Mutating a nanobody against virus protein phiCh1-VP15

The target is the virus protein phiCh1-VP15, or possibly one domain of it: MIDNYEDRNREQTLNAAGDFSGDRLEEFLEYEREHKNRKTVIEPLERELLTVTTTGRNYVAGLWFDSMSEEKVVRRTTRVEQAIEREELREVD

The starting nanobody, numbered sequentially like the target, is our first baseline: DVQLVESGGGVVQPGGSLRLSCVASGYTVSSLSSGWYRQAPGKEREKVAHIYRSGFTDYADSAKGRFTISRDESKNTVYLQMNSLRPEDTAAYYCRALSLMLKLEYWGQGTLVTVSS

Computed backbone of the complex, before any changes:
């Protein structure tokens, strides 16, 4: 999951996850919950994830949606946040 | 619409093997994380094996080296191959599908595995 997971402290773990995509980050959070289960790792990383859907277009902010009902878990990026601001994506709670 | 149906349980002697199947319907099996859990009488349900959406696998210490989780997208099925079975593996085995961020959790009804001489 992350190289040397067992030997990494909180800060080292957060740094290693720093550029994970939304899919990889969500997968790592599932792993962390089943292993060390550290709130100080889980809570900051969960805040980096959001669930979005398209408001109409099939291709938005580098994401392909098959329908307006499809929800995707993504990492907060400038591109995603701009798409939400422009109402091309909508955050789902 | 979502349904998980386990099969493949039964009675087997110690040292034997079984393959459990979990057929998913209502979603594509690789779109969620999947796992096998078990519960023996009087015990809490415990994780046995987990396969993440990426295909990465993780096992409980009691299962390592003996059990293998896998999936077959063409059959929309998750498997648990159980080898070198022991009496302490006797339990009801449950398939689980999960997404933490989408707040989705699905369970099958379970399949019974009995290991006895």
């Amino acid at each position: 999951m992350i190289d040397n997971y067992e030997d990494r402290n909180r800060e080292q773990t957060l740094n290693a996850a720093g550029d994970f995509s939304g899919d990889r980050l969500e997968e790592f959070l599932e792993y962390e919950r089943e292993h060390k289960n550290r709130k100080t790792v889980i809570e900051p990383l969960e805040r980096e994830l959001l669930t979005v859907t398209t408001t109409g277009r099939n291709y938005v902010a580098g994401l392909w949606f098959d329908s307006m009902s499809e929800e995707k878990v993504v990492r907060r990026t400038t591109r995603v946040e701009q798409a939400i601001e422009r109402e091309e994506l909508r955050e789902v709670d | 619409d979502v349904q998980l149906v386990e099969s493949g349980g039964g009675v087997v002697q110690p040292g034997g093997s079984l393959r459990l199947s979990c057929v998913a319907s209502g979603y594509t099996v690789s779109s969620l994380s999947s796992g096998w859990y078990r519960q023996a009488p009087g015990k809490e349900r415990e994780k046995v094996a987990h396969i993440y959406r990426s295909g990465f696998t993780d096992y409980a210490d009691s299962a390592k080296g003996r059990f293998t989780i896998s999936r077959d997208e063409s059959k929309n099925t998750v498997y648990l191959q159980m080898n070198s079975l022991r009496p302490e593996d006797t339990a009801a085995y449950y398939c689980r599908a999960l997404s933490l961020m989408l707040k989705l959790e699905y369970w099958g009804q379970g399949t019974l595995v009995t290991v006895s001489s």

All structures and binding outcomes here come from computational prediction, and none has been measured in an experiment.

The nanobody's Asp58, in CDR2, hydrogen-bonds to His35 in a target loop. What happens if we mutate aspartate 58 to leucine?

Prediction: The mutation is expected to hurt badly, and the mutant cannot be placed on the target with confidence. Leucine is similar in size but cannot accept a hydrogen bond, so the polar link to His35 probably matters. The baseline stays.

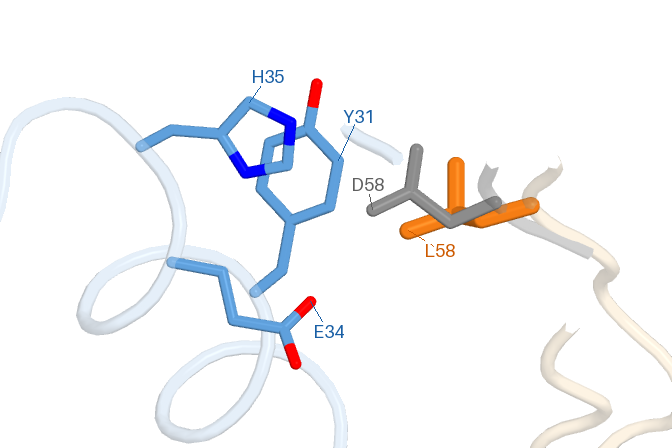
Aspartate 58 to leucine near the target's Tyr31, Glu34 and His35, with the old side chain gray, the new one orange and target residues blue. The close-ups each come from a single predicted structure, whose polar contacts are dashed; the text counts only contacts that most of the models share.

Also in CDR2, Arg53 forms a salt bridge with the target's Glu26 and a hydrogen bond to the backbone of its Asp23. How does arginine 53 to tyrosine fare?

Prediction: The modelled interface deteriorates sharply, leaving no reliable binding position. Tyrosine can donate a hydrogen bond, but it lacks the positive charge that likely suits this acidic stretch of helix. We keep the arginine.

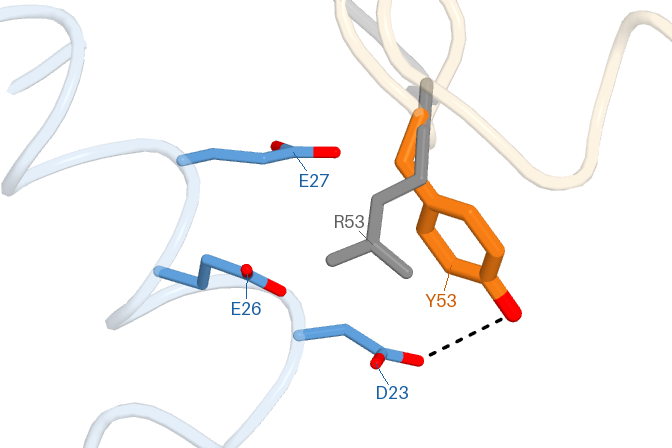
Arginine 53 to tyrosine, with the target's Asp23, Glu26 and Glu27.

Next door, Ser54 hydrogen-bonds to the target's Glu27. What do you expect from serine 54 to threonine?

Prediction: The predicted effect is strongly negative, and the docking becomes uncertain. The hydroxyl group survives, so the trouble may be the added methyl, which could crowd the site or turn the hydroxyl away from Glu27. Serine remains.

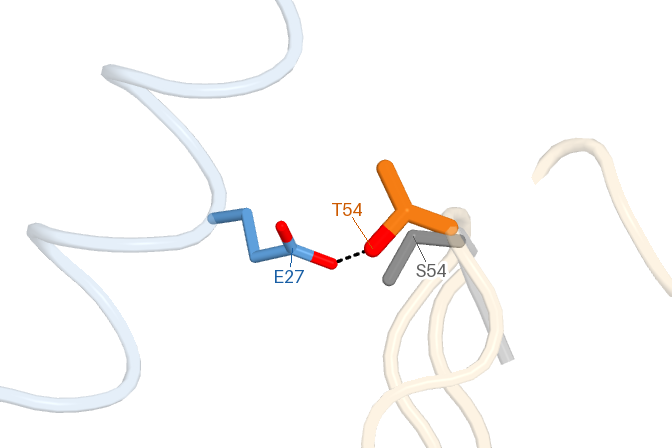
Serine 54 to threonine beside the target's Glu27.

The CDR2 residue Tyr52 rests against the target's Met1, Glu27, Glu30 and Tyr31. What does tyrosine 52 to leucine do?

Prediction: It is predicted to impair binding severely, with no dependable arrangement of the two proteins. Leucine is hydrophobic, but it presumably cannot cover the helix surface as the flat ring does. The baseline is unchanged.

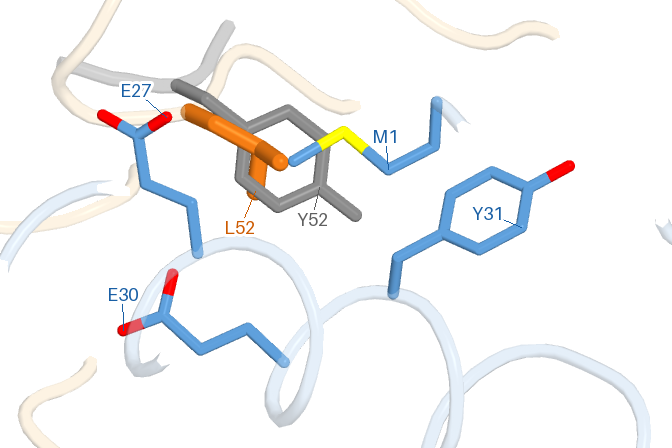
Tyrosine 52 to leucine among the target's Met1, Glu27, Glu30 and Tyr31.

Over in CDR1, Ser33 hydrogen-bonds to the target's Glu30. How about serine 33 to aspartate?

Prediction: This is predicted to diminish binding greatly, and no trustworthy complex emerges. Aspartate replaces a hydrogen-bond donor with a negative charge facing another negative charge, so repulsion is the likely cause. The mutant is set aside.

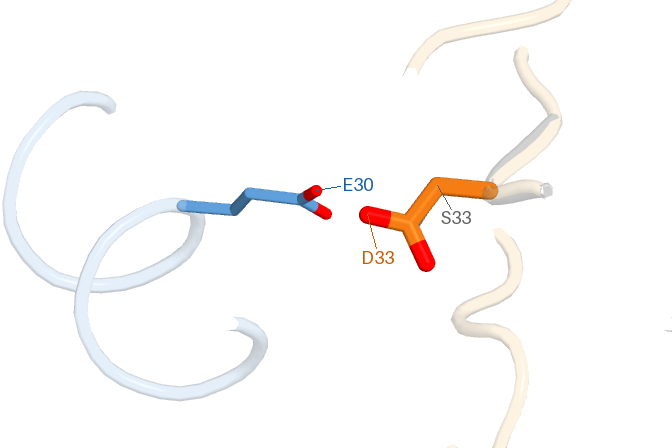
Serine 33 to aspartate near the target's Glu30, with the mutant laid onto the baseline's pose.

Return to Tyr52 and its contacts with the target's Met1, Glu27, Glu30 and Tyr31. What would tyrosine 52 to tryptophan bring?

Prediction: It is expected to hurt a great deal, again leaving the nanobody's position in doubt. Being aromatic is apparently not enough. The larger ring system may not fit, or tyrosine's hydroxyl may be missed. Tyrosine stays.

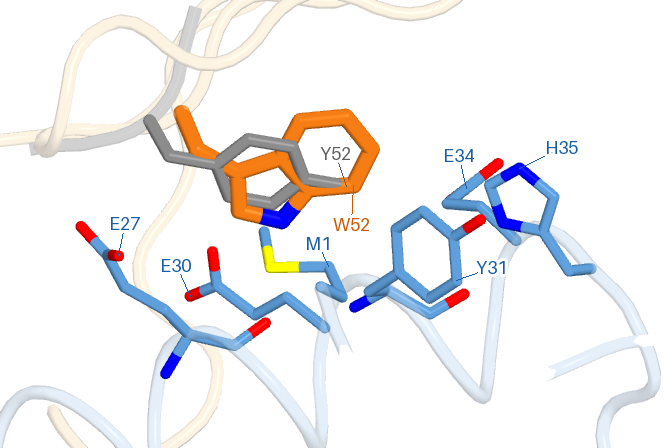
Tyrosine 52 to tryptophan, with the target's Met1, Glu27, Glu30, Tyr31, Glu34 and His35.

Thr28, in CDR1, makes no lasting contact with the target. What follows from threonine 28 to alanine?

Prediction: Predicted binding is essentially unchanged. Alanine also stays clear of the target, so there is probably little to gain or lose here. The mutation is not carried forward.

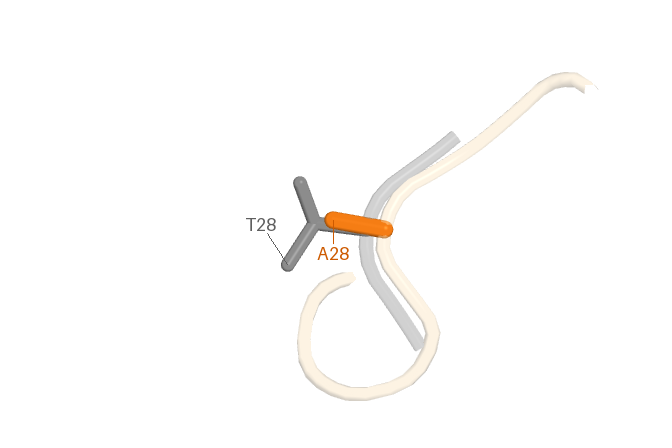
Threonine 28 to alanine, with no target residue close enough to draw.

Consider again Ser54, which hydrogen-bonds to the target's Glu27. Where does serine 54 to asparagine leave us?

Prediction: The modelled interface deteriorates drastically, and the mutant finds no convincing placement. Asparagine and threonine can both donate hydrogen bonds, yet both are bulkier than serine, which suggests that space is tight. We keep the baseline.

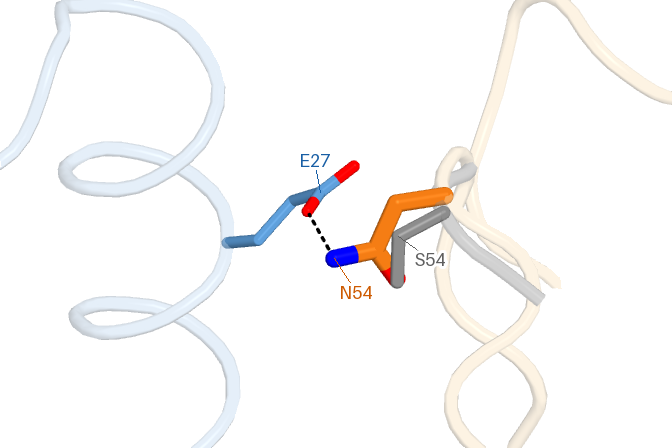
Serine 54 to asparagine beside the target's Glu27.

Arg53 holds the target's Glu26 by charge and the Asp23 backbone by a hydrogen bond. What is your guess for arginine 53 to asparagine?

Prediction: The predicted effect is heavily negative, with no credible docking. Asparagine is polar but short and neutral. As with tyrosine, losing the salt bridge is a plausible explanation, and the mutant is dropped.

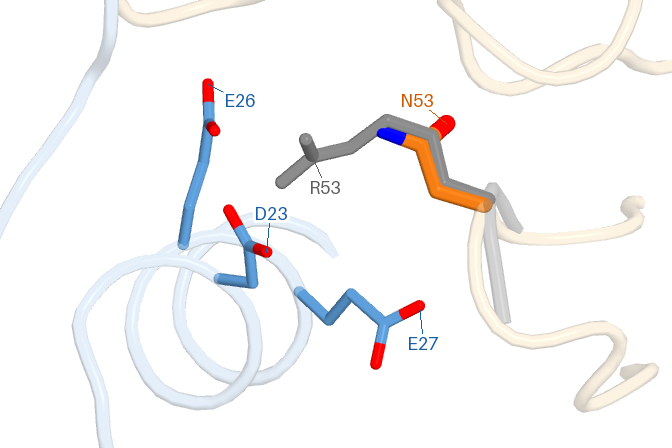
Arginine 53 to asparagine, with the target's Asp23, Glu26 and Glu27.

In CDR3, Leu100 lies against Glu30 and Arg33 on the target's helix. What happens with leucine 100 to histidine?

Prediction: The mutation is predicted to improve binding, and this mutant becomes the baseline. His100 keeps the contact with Arg33 but no longer lies against Glu30. Elsewhere, the nanobody's His50 gains a hydrogen bond to Glu30 and its Ser54 backbone gains one to Glu27, while its Met101 backbone loses one to Glu26. A polar ring may suit these charged surroundings better than leucine, though the benefit could also come from the shifts nearby.

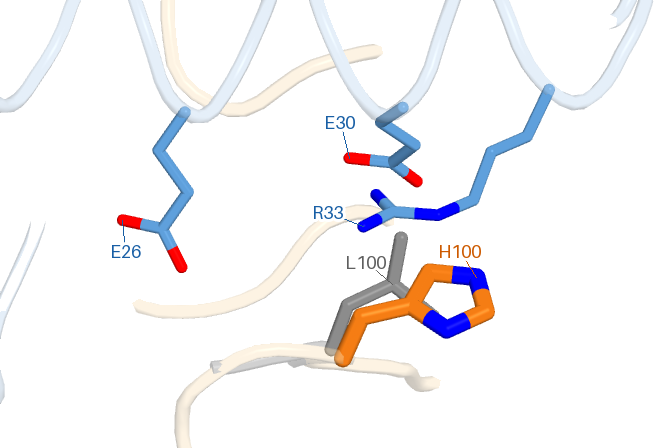
Leucine 100 to histidine near the target's Glu26, Glu30 and Arg33.

Further along CDR3, Lys103 only grazes Asp93, the target's last residue. How does lysine 103 to methionine turn out?

Prediction: It is expected to hurt, so lysine stays. Met103 has no persistent contact with the target. So faint an original contact explains little, but a positive charge may be useful near an acidic surface even without close packing.

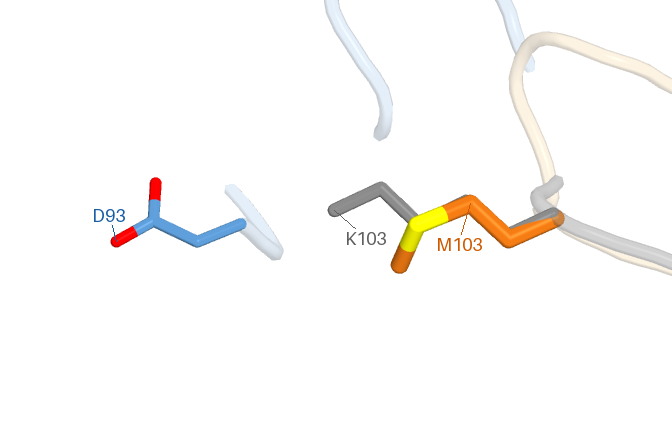
Lysine 103 to methionine, with the target's Asp93.

Met101, in CDR3, nestles against the target's helical Glu26 and its strand residues Leu49 and Val73. What do you make of methionine 101 to asparagine?

Prediction: The modelled interface deteriorates, and we keep methionine. Asn101 merely brushes Glu26, and its neighbours rearrange. His100 moves from the target's Arg33 to Glu26 and Val73, Leu102 moves from Val73 to Glu30, and Ser99 loses its hydrogen bond to Glu26. A long, nonpolar side chain probably anchors the loop on the strands in a way that a short amide cannot.

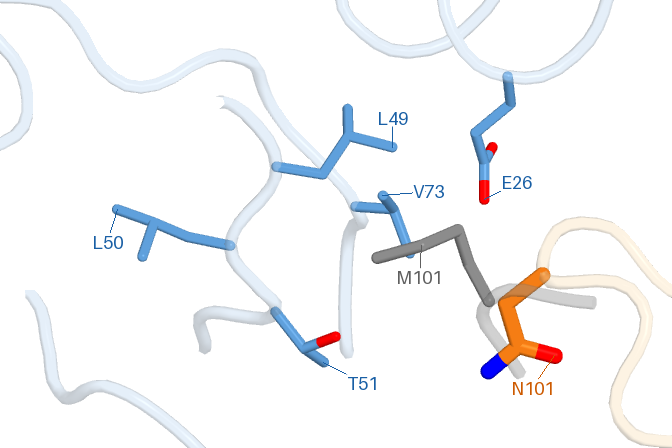
Methionine 101 to asparagine, with the target's Glu26, Leu49, Leu50, Thr51 and Val73.

In this baseline, Tyr52 still lies against the target's Met1, Glu27, Glu30 and Tyr31. What about tyrosine 52 to serine?

Prediction: This is predicted to impair binding profoundly, and the complex loses any well-defined arrangement. Serine offers a hydroxyl without the ring. Taken with leucine and tryptophan, it suggests that the site needs tyrosine's particular size and shape. The baseline stands.

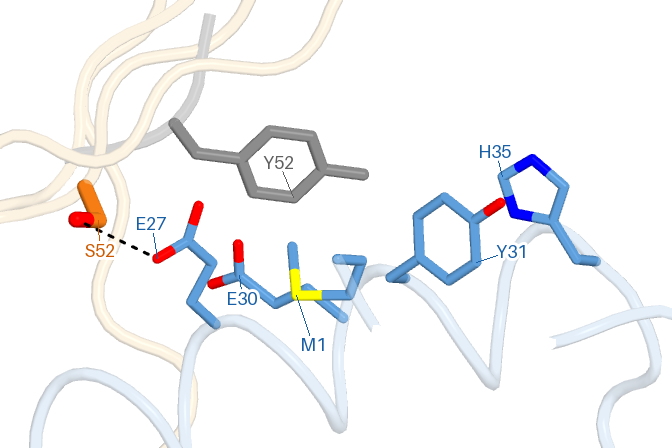
Tyrosine 52 to serine, with the target's Met1, Glu27, Glu30, Tyr31 and His35.

The CDR3 residue Ser99 hydrogen-bonds to the target's Glu26. What does serine 99 to arginine do?

Prediction: It is predicted to boost binding, and the mutant is our new baseline. Arg99 lies along Glu26 and forms a salt bridge with it. The nanobody's Met101 gains contact with Glu46 and a backbone hydrogen bond to Thr51, while His50 loses its bond to Glu30 and Tyr52 its contact with Met1. Arginine likely pays off by supplying both an opposite charge and a long chain to pack against the glutamate.

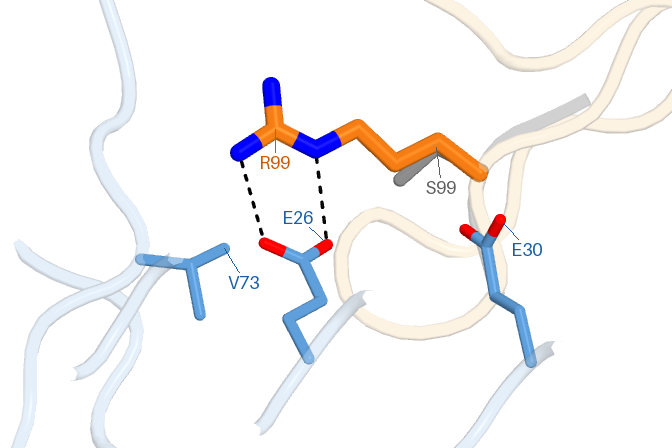
Serine 99 to arginine near the target's Glu26, Glu30 and Val73.

Beside it, Leu98 makes only a glancing contact with the target's Glu30. What do you expect from leucine 98 to tryptophan?

Prediction: The predicted effect is positive, and we carry this mutant forward as the baseline. Trp98 hydrogen-bonds to Glu30 and leans on Glu34. The nanobody's His50 also settles against Glu34, and its His100 backbone bonds to Glu30. In exchange, Ser33 loses its hydrogen bond to Glu30, His100 loses one to Glu46, and the framework's Lys47 loses its salt bridge with Glu34. Tryptophan probably fills space that leucine leaves open, while its ring NH gives the glutamate a partner.

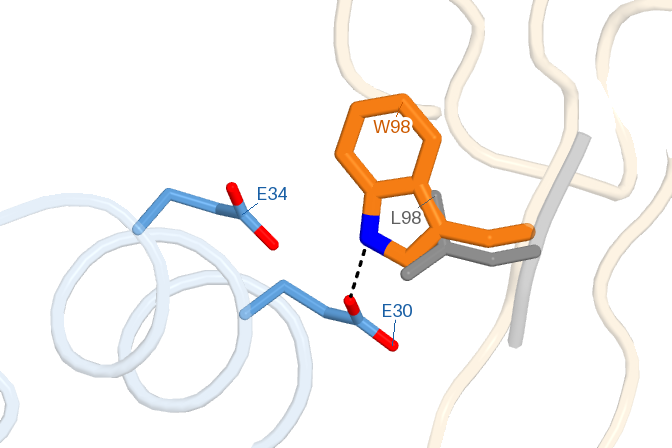
Leucine 98 to tryptophan, with the target's Glu30 and Glu34.

By now Arg53 forms salt bridges with the target's Asp23 and Glu26, and its backbone hydrogen-bonds to Glu27. How does arginine 53 to valine fare?

Prediction: It is predicted to diminish binding steeply, so arginine remains. Val53 just skims Glu27, and further away Trp98 loses contact with the target's Glu34 and Met101 with Glu46. Tyrosine, asparagine and valine differ widely but are all neutral, which points to a need for positive charge.

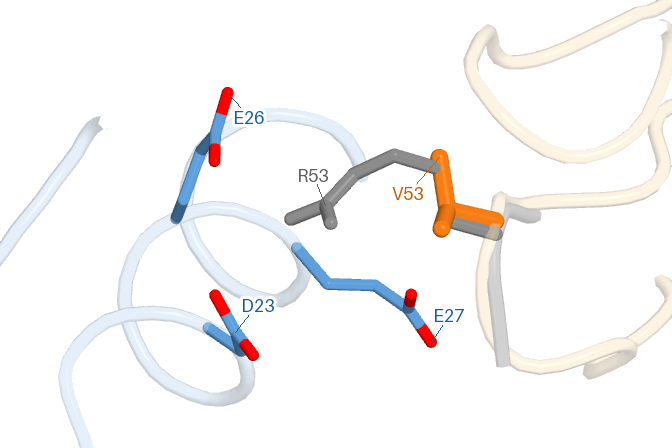
Arginine 53 to valine, with the target's Asp23, Glu26 and Glu27.

Arg99 lies along the target's Glu26 and pairs with its charge. What happens with arginine 99 to histidine?

Prediction: The mutation is expected to hurt substantially, and we keep Arg99. His99 still touches Glu26, but a hydrogen bond replaces the salt bridge. The nanobody's Arg53 trades Asp23 for Glu30, Arg96 loses its salt bridge with Glu34, and Trp98 slips off that residue too. New contacts from Ser33 to Glu30 and from Leu102 to Glu71 do not compensate. Histidine is mostly uncharged at neutral pH, so, like serine, it probably holds Glu26 less well than arginine does.

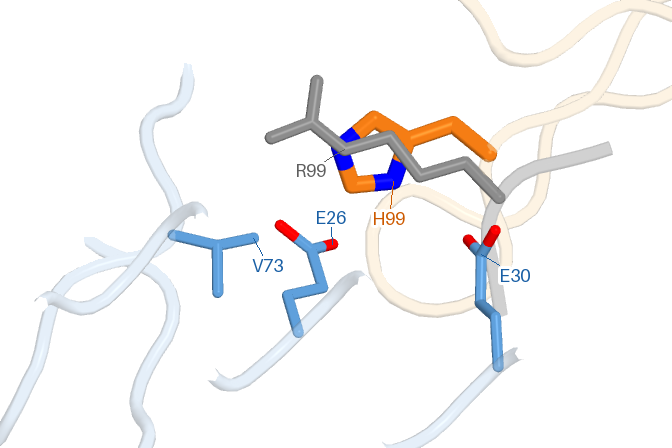
Arginine 99 to histidine near the target's Glu26, Glu30 and Val73.

Met101 now reaches the target's Glu26, Glu46, Leu49 and Val73. What would methionine 101 to alanine do?

Prediction: It is predicted to impair binding, and the baseline holds. Ala101 retains Glu26 and Val73 but falls short of Glu46 and Leu49, and Trp98 loses its contact with Glu34. Since both polar asparagine and nonpolar alanine do worse, methionine's reach seems to matter.

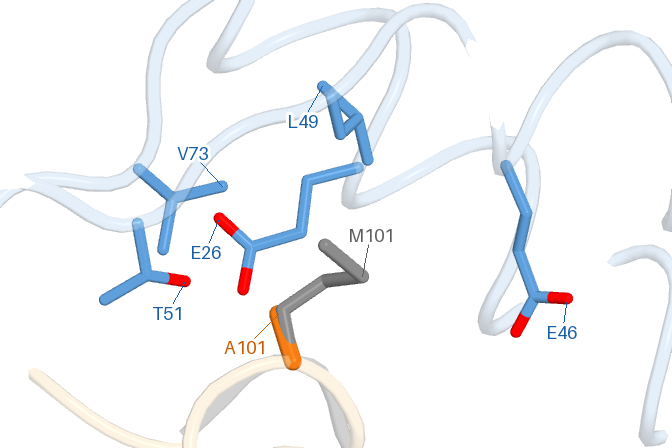
Methionine 101 to alanine, with the target's Glu26, Glu46, Leu49, Thr51 and Val73.

The best design overall combines leucine 100 to histidine, serine 99 to arginine and leucine 98 to tryptophan. It is predicted to bind far better than the starting nanobody, with a confidently modelled interface.

Its sequence is: DVQLVESGGGVVQPGGSLRLSCVASGYTVSSLSSGWYRQAPGKEREKVAHIYRSGFTDYADSAKGRFTISRDESKNTVYLQMNSLRPEDTAAYYCRAWRHMLKLEYWGQGTLVTVSS

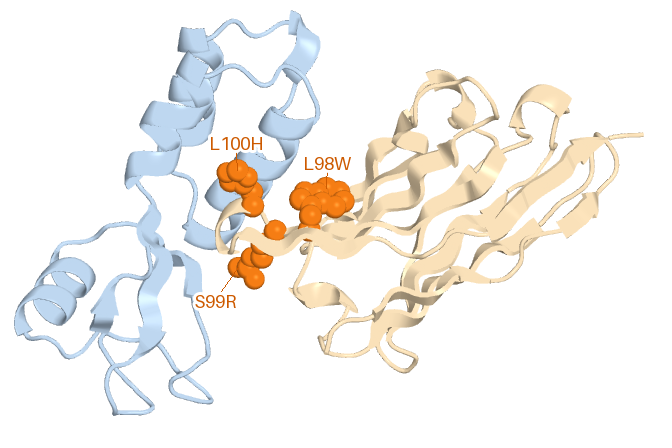
The final complex, with the target pale blue, the nanobody pale orange and the side chains that differ from the start as orange spheres.

So what does this target want? The predictions favor a binder that meets its acidic helical face with positive charges and hydrogen-bond donors: Arg53 for the target's Asp23 and Glu26, Arg99 for Glu26, and a small Ser54 for Glu27. They also favor closely fitted rings, with Tyr52 on the target's Glu27, Glu30 and Tyr31, Trp98 at Glu30 and Glu34, and His100 against Arg33. Around these, the nanobody's Asp58 accepts a hydrogen bond from His35, its long Met101 reaches Leu49 and Val73, and its Lys103 bonds to the Asp93 backbone.

The predictions argue against neutral side chains at nanobody positions 53, 99 and 103, a negative charge at 33, and a hydrophobic residue at 58. They also discourage enlarging Ser54, replacing Tyr52 or shortening Met101. In this series, the CDR2 contacts tolerate none of the substitutions tried, and the predicted gains all come from CDR3.